# Minibinder variants against a Gordonclarkvirinae ProQ/FinO domain-containing protein

Target sequence: MAGKFPNVSKKLAYLTYKENIDLLVKLYPASFNKQFPLPLELNIHKEIARKTGWSAEKTSMVLNIWTTRMEYVMMACSTGKRFKLHSVAMKIRSPIDPEPMAGFSSRLKAFRDRGRVVKFKHGFSYKFGYEAFQFVV

Starting binder: MSERIKRFIQIVLEFIDEYGPEGIAYAIFFLLLNAETAEEFRAVMEVLKELHRRGNISEENYRTLARQAINELRELEEEQ

Computed backbone of the complex, before any changes:
């Protein structure tokens, strides 16, 4: 059997996430938008822990679940950008580096293989000319 | 309002049926990401209201995108 307690660890992380994610949605509704999550700038763990009062462990648990959601991966692939952690506005901080982009692309493929990703027409992204908007679908 | 945003709005409206409600919601999000002036955000709001009236966007996506547009407008006004 792979891993002795994978479901217990995932269940604990998910319960922690469920209990706490709505605070981040409230504090940072642009960044923690459940439908259109903004890819997060690097090094936001300390700022979130400071603003929430969460331990580093709780912060990591919540953010690990948030950033592996299909919606987050789709936004990372489509925008190609990380955004400043801001209370209400969308503030682009930097491009996503190639290595993390490869990781997001691989995860998006996995979601697509499971039938979860809504396919965007390639012509749509071509017509808009958005480098950050292009999906691999 | 910039020509890029005008063209983007025209394309969204032209391809409503091809994109479906979820695709349209993402297109509106990218309009918001590319808008820079109060005039542009208000134009995106008007497109969003029309899509909602026509039933081309879900109530949840409408509320989320409208809230984001309003937040962006408030942020611009607070800077000036």
């Amino acid at each position: 059997m792979a891993g002795k307690f994978p479901n217990v660890s995932k269940k604990l992380a998910y319960l922690t996430y469920k209990e706490n994610i709505d605070l981040l949605v409230k504090l940072y509704p642009a960044s923690f938008n459940k439908q259109f999550p903004l890819p997060l700038e690097l090094n936001i763990h300390k700022e979130i822990a400071r603003k929430t009062g969460w331990s580093a462990e709780k912060t990591s648990m919540v953010l690990n679940i948030w950033t592996t959601r299909m919606e987050y991966v789709m936004m990372a692939c489509s925008t190609g950008k990380r955004f400043k952690l801001h209370s209400v506005a969308m503030k682009i901080r930097s491009p996503i580096d190639p290595e993390p982009m490869a990781g997001f692309s691989s995860r998006l493929k996995a979601f697509r293989d499971r039938g979860r990703v809504v396919k965007f027409k390639h012509g749509f992204s071509y017509k808009f000319g958005y480098e950050a908007f292009q999906f691999v679908v | 309002m910039s020509e890029r945003i005008k063209r983007f709005i025209q394309i969204v409206l032209e391809f409503i049926d091809e994109y479906g409600p979820e695709g349209i919601a993402y297109a509106i999000f990218f309009l918001l990401l590319n808008a820079e002036t109060a005039e542009e955000f208000r134009a995106v709001m008007e497109v969003l209201k029309e899509l909602h009236r026509r039933g081309n966007i879900s109530e949840e996506n409408y509320r989320t995108l409208a809230r984001q547009a309003i937040n962006e407008l408030r942020e611009l006004e607070e800077e000036q």

All structures and binding outcomes here were predicted by computation, and none was measured.

## The binder's middle helix and its neighbours

Predicted binding after mutating binder Phe30 to Tyr and Asn34 to Gln was much weaker. In the parent, Phe30 on helix 2 lay against target Ser78, Thr79 and Phe133, while Asn34 had no consistent partner. The variant could not be placed reliably, leaving either mutation a possible cause.

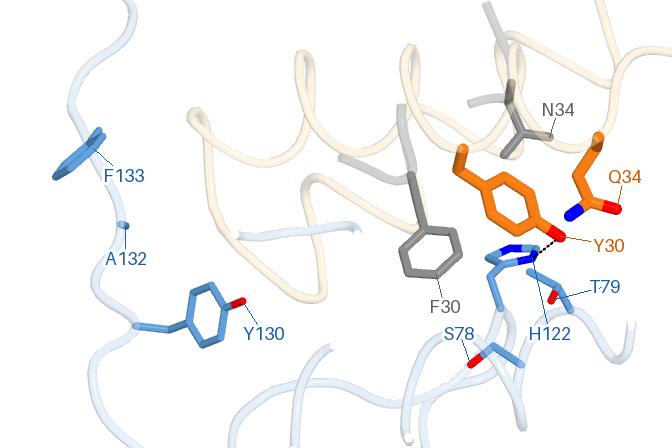
Binder Phe30 to Tyr and Asn34 to Gln near target Ser78, Thr79 and Phe133, with old side chains gray, new ones orange and target residues blue. Here and below, any dashes link polar atoms that lie close in one sampled model; some don't hold up in repeat predictions, and the text doesn't count them.

The variant with Leu33 to Gln and Glu72 to Asp was predicted to be severely impaired. Leu33 had touched target Phe83, and Glu72, on helix 4, had hydrogen-bonded to the backbone of target Met90. No dependable model emerged, but a polar amide may suit Phe83 poorly, and the shorter Asp may not reach that backbone.

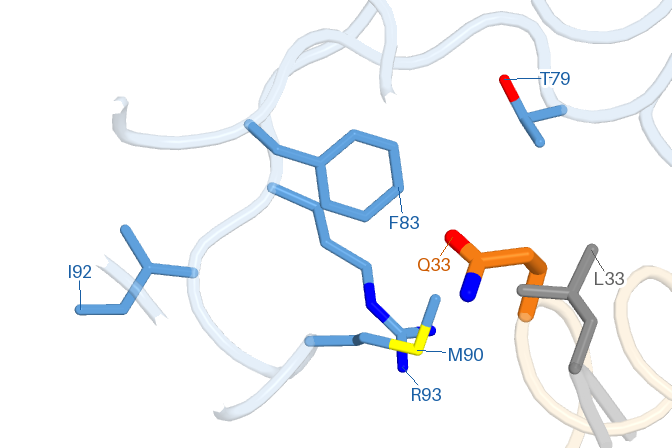
Leu33 to Gln near target Phe83 and Met90.

With Tyr19 to Arg and Leu65 to Pro in place, the binder was predicted to fall far short of the parent. The original side chains had rested on target Phe124 and Phe36, respectively. The new binding position was uncertain, although a charge beside an aromatic ring and a proline within helix 4 were both plausible liabilities.

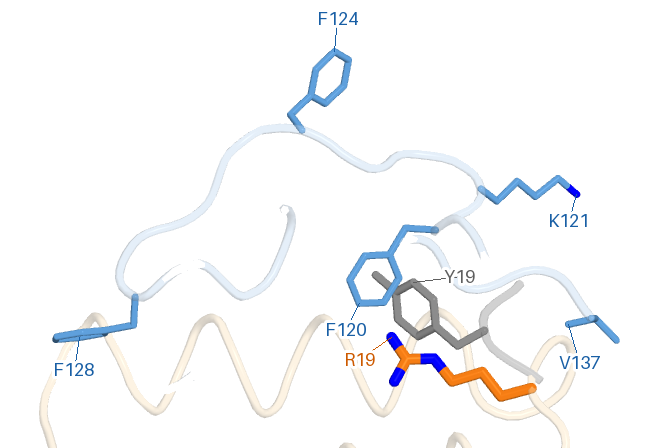
Tyr19 to Arg near target Phe124 and Phe128.

## Contacts along helices 1 and 4

Mutating Phe8 to Tyr and Gln68 to Met greatly weakened the modelled interaction, leaving no trustworthy pose. Phe8, on helix 1, had met target Phe128. Gln68 had touched target Met90 and hydrogen-bonded to the backbone of Val88, a bond that methionine would be unlikely to preserve.

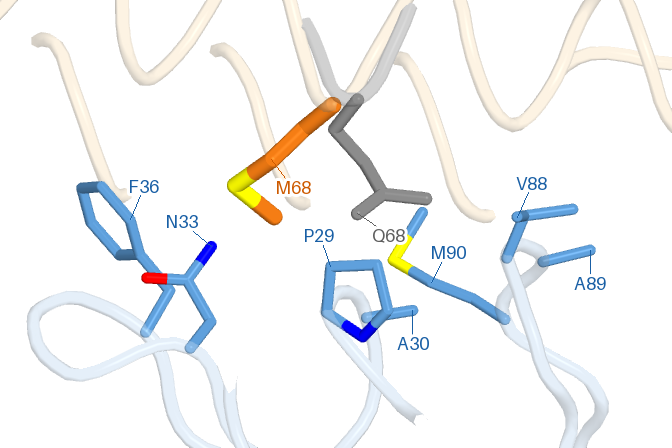
Gln68 to Met, overlaid on the parent's pose, near target Val88 and Met90.

Glu18 to Leu with Glu75 to Ile gave a large loss of predicted affinity. The glutamates had contacted target Lys121 and Ala89, respectively. Removing their negative charges may have hurt near target lysines, but no complex was clear enough to test that idea.

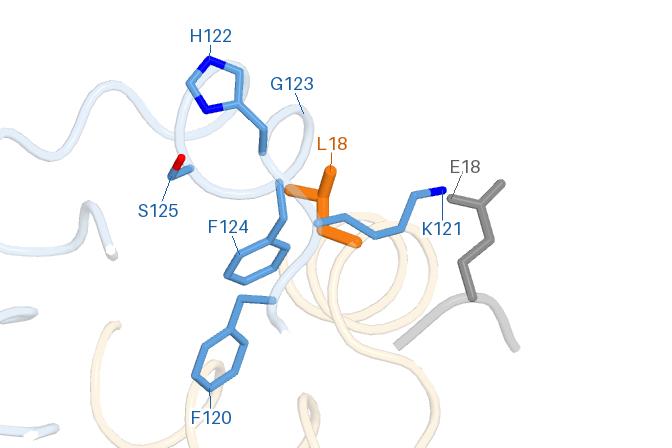
Glu18 to Leu, overlaid on the parent's pose, near target Lys121 and Phe124.

## The target's aromatic surface

The complex bearing Phe8 to Leu and Leu33 to Trp was likely to be far looser than the parent's, and its arrangement was unresolved. Leucine offered target Phe128 less surface, while tryptophan may have crowded target Phe83. Both tested replacements of Leu33, one polar and one bulky, had now appeared in poorly scoring pairs.

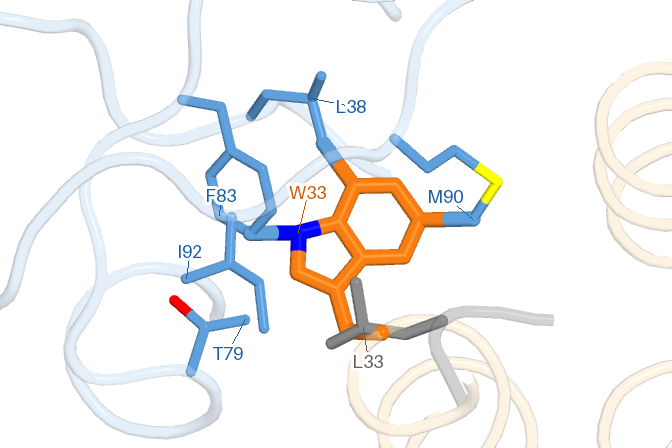
Leu33 to Trp near target Phe83 and Met90.

Binding after Arg4 to Asn and Phe30 to Leu was predicted to be weaker. Position 4, previously without a regular contact, reached target Tyr130. Leu30 met target Phe135 instead of Ser78, Thr79 and Phe133, suggesting that the new contacts did not compensate for leaving the original patch.

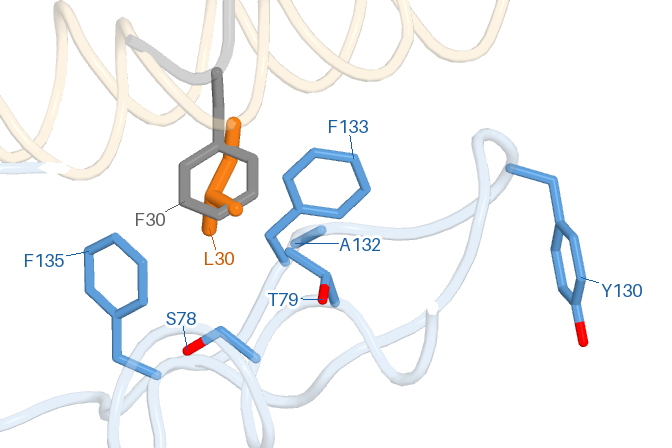
Phe30 to Leu near target Ser78, Thr79, Phe133 and Phe135.

Combining Phe8 to Leu with Phe30 to Tyr impaired predicted binding. Leu8 still touched target Phe128, and binder Ile11 picked up target Lys127, but Tyr30 left the Ser78 and Thr79 patch for Phe124. Since this variant had a definable pose, neither mutation necessarily prevented one in its earlier pairing.

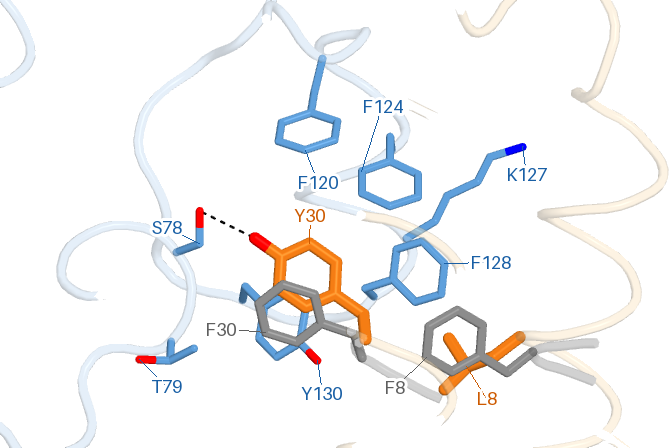
Phe30 to Tyr and Phe8 to Leu near target Ser78, Thr79, Phe124 and Phe128.

## Around target Gln35 and Phe36

With Phe15 to Tyr and Asn61 to Ser, the binder outperformed the parent in the predictions. Tyr15 grazed target Lys127, where Phe15 had lacked a stable contact. Ser61 hydrogen-bonded to target Gln35, which Asn61 had only brushed. Binder Leu33 also gained target Met90 and a hydrogen bond from its own backbone to target Arg93. The short hydroxyl probably suited Gln35, though neither mutation was tested alone. Both were carried into the new parent.

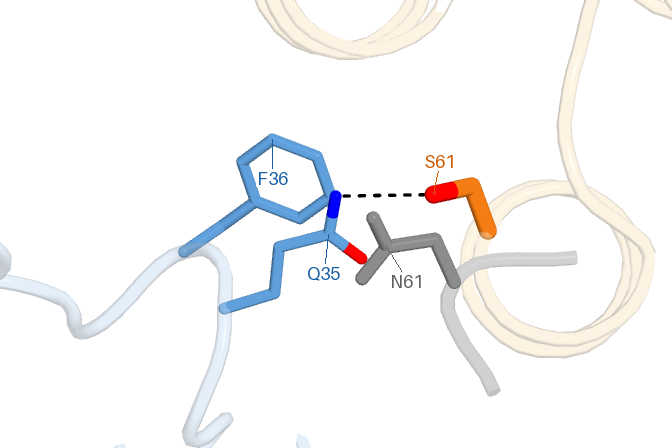
Asn61 to Ser beside target Gln35 and Phe36.

Ile24 to Arg with Phe29 to His sharply weakened the predicted interaction and yielded no credible placement. Ile24 had no lasting target contact, whereas Phe29 had nestled among target Phe36, Leu38, Met75 and Met90. Histidine may have been too polar for that hydrophobic cluster, or Arg24 may have disturbed the binder's fold.

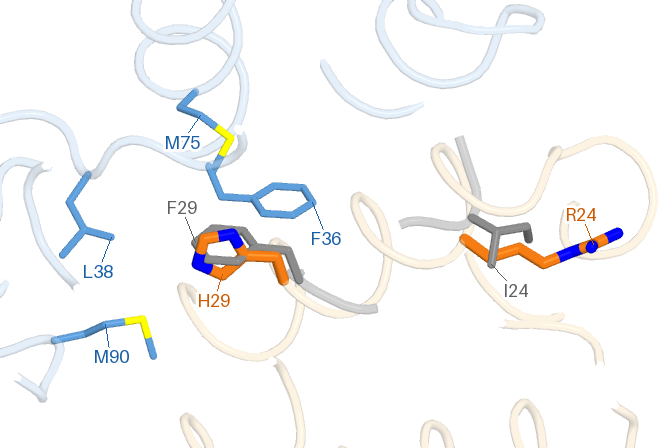
Phe29 to His and Ile24 to Arg, with target Phe36, Leu38, Met75 and Met90.

For Phe29 to Glu with Glu79 to Arg, predicted affinity dropped steeply. The binding geometry was undetermined, but both mutations looked chemically costly. One directed a charge toward the same hydrophobic cluster, and the other replaced binder Glu79's salt bridge to target Lys91 with a pairing of like charges.

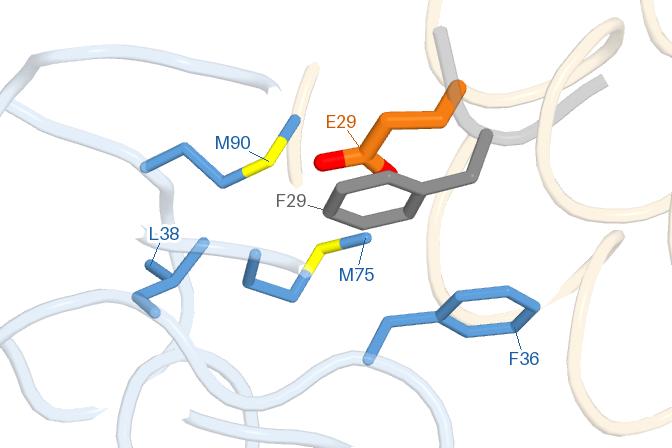
Phe29 to Glu, overlaid on the parent's pose, among target Phe36, Leu38, Met75 and Met90.

The complex carrying Thr64 to Glu and Asn71 to Arg was expected to be much looser. Glu64 kept threonine's contact with target Phe36 and added a hydrogen bond to target Asn33, while position 71 stayed on target Val88. However, binder Phe30 lost target Thr79 and Phe133, and binder Gln68 lost target Met90. The longer side chains may have shifted the binder at the expense of that packing.

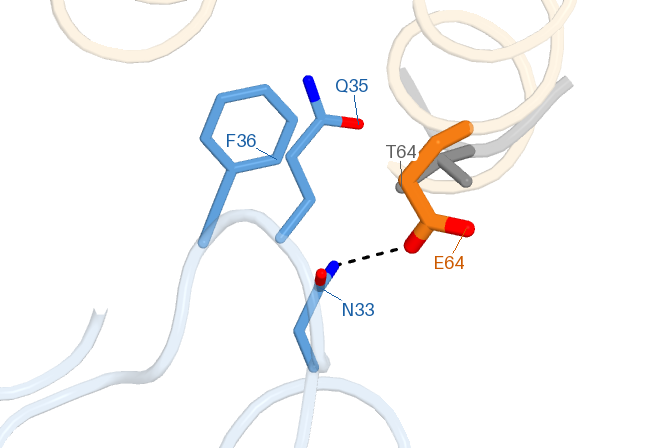
Thr64 to Glu beside target Asn33, Gln35 and Phe36.

## The target loop around Met90

Computed binding after Glu72 to Asp and Glu75 to Arg was far weaker, with no convincing pose. In this parent, Glu75 had lain along target His86, Val88 and Ala89 and formed a salt bridge with Lys91, which arginine would tend to repel. Asp72 again put the hydrogen bond to the target's Met90 backbone at risk.

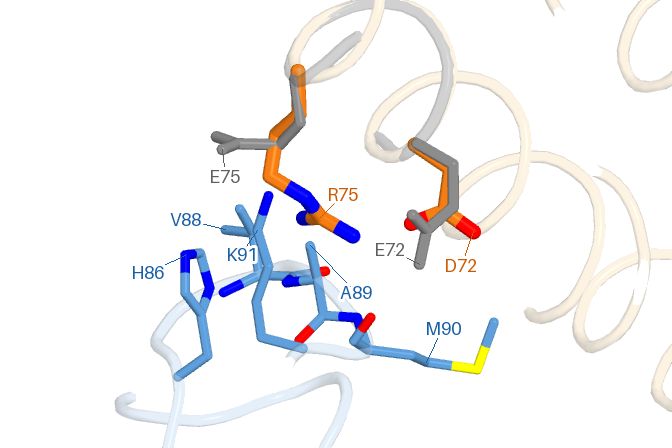
Glu75 to Arg and Glu72 to Asp, overlaid on the parent's pose, along target His86, Val88, Ala89, Met90 and Lys91.

The variant with Phe8 to His and Leu32 to Ile showed improved predicted binding. His8 contacted target Phe135 in place of Phe128, and Ile32 settled against target Met90, which leucine had only skimmed. Isoleucine's branching may have fitted the methionine better, although the mutations' contributions were inseparable. Binder Leu33 lost its backbone bond to target Arg93, suggesting that it was dispensable. This variant became the parent.

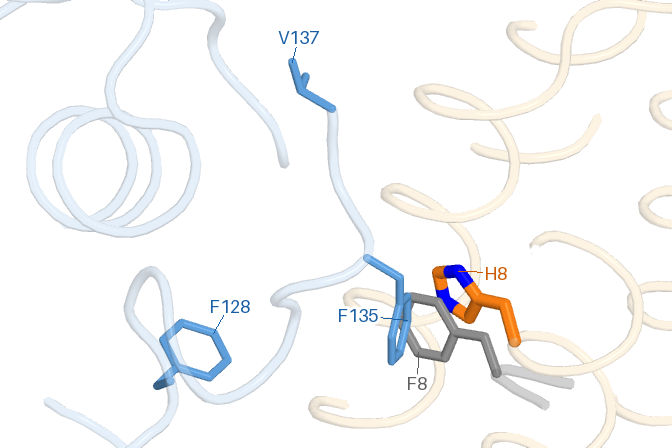
Phe8 to His near target Phe128 and Phe135.

## Target Asn33, Phe120 and the helix 2 face

With Glu22 to Ala and Thr64 to Asn, the binder was predicted to surpass the parent. Position 22 gave up target Val118 for faint contact with Phe120 and Gln134. Asn64 exchanged packing on target Phe36 for hydrogen bonds to Asn33 and Gln35, plausibly because its compact amide could both donate and accept. Binder His8 also met target Phe128, while Ile11 reached target Lys127 and Tyr26 reached target Ala132. Both mutations were kept, with their separate effects unknown.

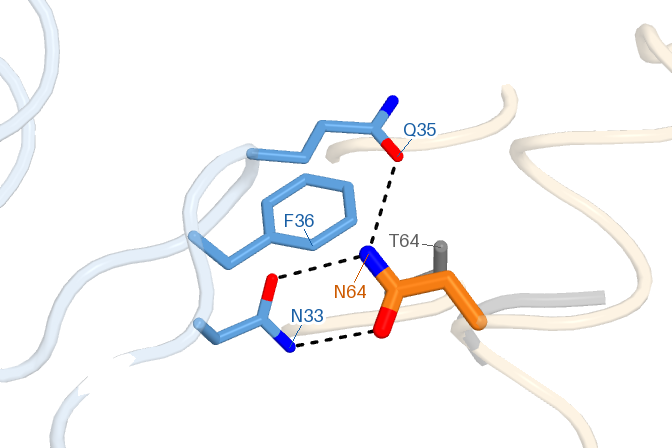
Thr64 to Asn beside target Asn33, Gln35 and Phe36.

Gly23 to Ile with Glu72 to Ser greatly weakened the computed interaction. Ile23 pressed on target Phe120, which glycine had barely reached, and binder Asn64 gained target Phe36. But Ser72 lost the backbone bond to target Met90 and the contact with Ala89. Binder Gln68 lost its bond to target Val88, while Tyr26 and Ile32 parted from target Ala132 and Met90, respectively. Added bulk at 23, shortening at 72, or both may have unseated the binder.

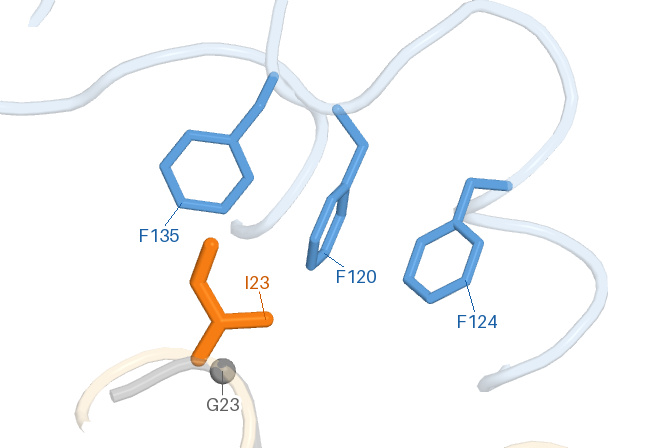
Gly23 to Ile near target Phe120 and Phe124.

Tyr15 to Leu with Asn64 to Ser brought a large loss in predicted affinity. Tyr15 had by then formed a hydrogen bond with target Lys127, whereas leucine held no consistent contact. Ser64 still bonded to target Asn33 but not Gln35, and binder Tyr26 and Gln68 lost target Ala132 and Ala30, respectively. As with Glu64, a bond to Asn33 did not ensure a favorable result.

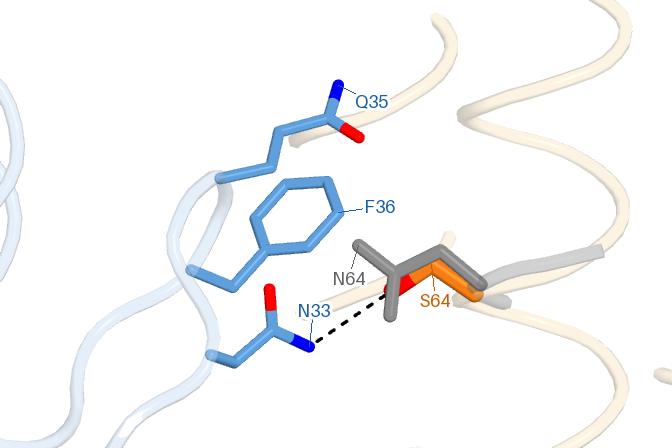
Asn64 to Ser beside target Asn33 and Gln35.

The complex with Phe30 to Pro and Glu75 to Ala was predicted to be far looser, and could not be modelled with confidence. Phe30 had covered target Ser78, Thr79 and Tyr130, and Glu75 had lined target His86, Val88 and Ala89. Proline probably distorted helix 2 besides removing the ring, while alanine sacrificed reach and charge.

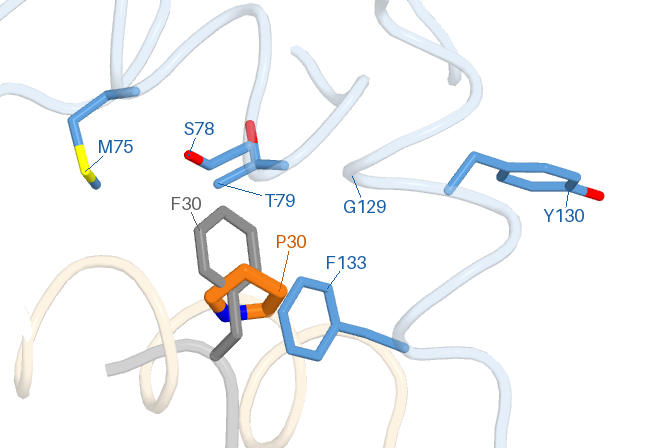
Phe30 to Pro near target Ser78, Thr79 and Tyr130.

## What the target favored

The best design carried Phe8 to His, Phe15 to Tyr, Glu22 to Ala, Leu32 to Ile, Asn61 to Ser and Thr64 to Asn. It had a confidently modelled interface and was predicted to bind far better than the starting binder.

Final binder: MSERIKRHIQIVLEYIDEYGPAGIAYAIFFLILNAETAEEFRAVMEVLKELHRRGNISEESYRNLARQAINELRELEEEQ

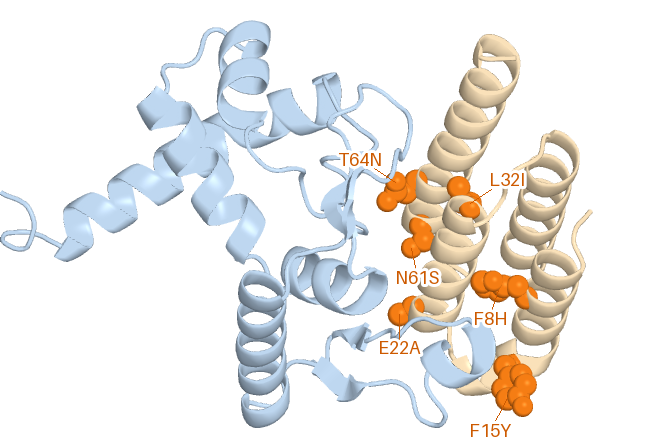
The final complex, with the target pale blue, the binder pale orange and mutated side chains as orange spheres.

The predictions favored a hydrophobic centre on binder helix 2. Tyr26 and Phe29 shared target Phe36 and Met75, Phe30 covered target Ser78 and Thr79, and Ile32 and Leu33 met target Met90. On helix 1, His8, Ile11, Val12 and Tyr19 surrounded target Phe128, while Tyr15 hydrogen-bonded to target Lys127.

Along helix 4, they favored polar side chains of suitable reach: Ser61 and Asn64 for target Gln35 and Asn33, Gln68 and Glu72 for the backbone of target Val88 and Met90, and acidic Glu75 and Glu79 near target Lys91.

Because mutations came in pairs, individual preferences remained inferences. With that caveat, the predictions argued against polar residues at binder position 29, replacing Phe30 or Leu33, shortening Glu72, placing positive charge near target Lys91, and putting proline in the contacting helices.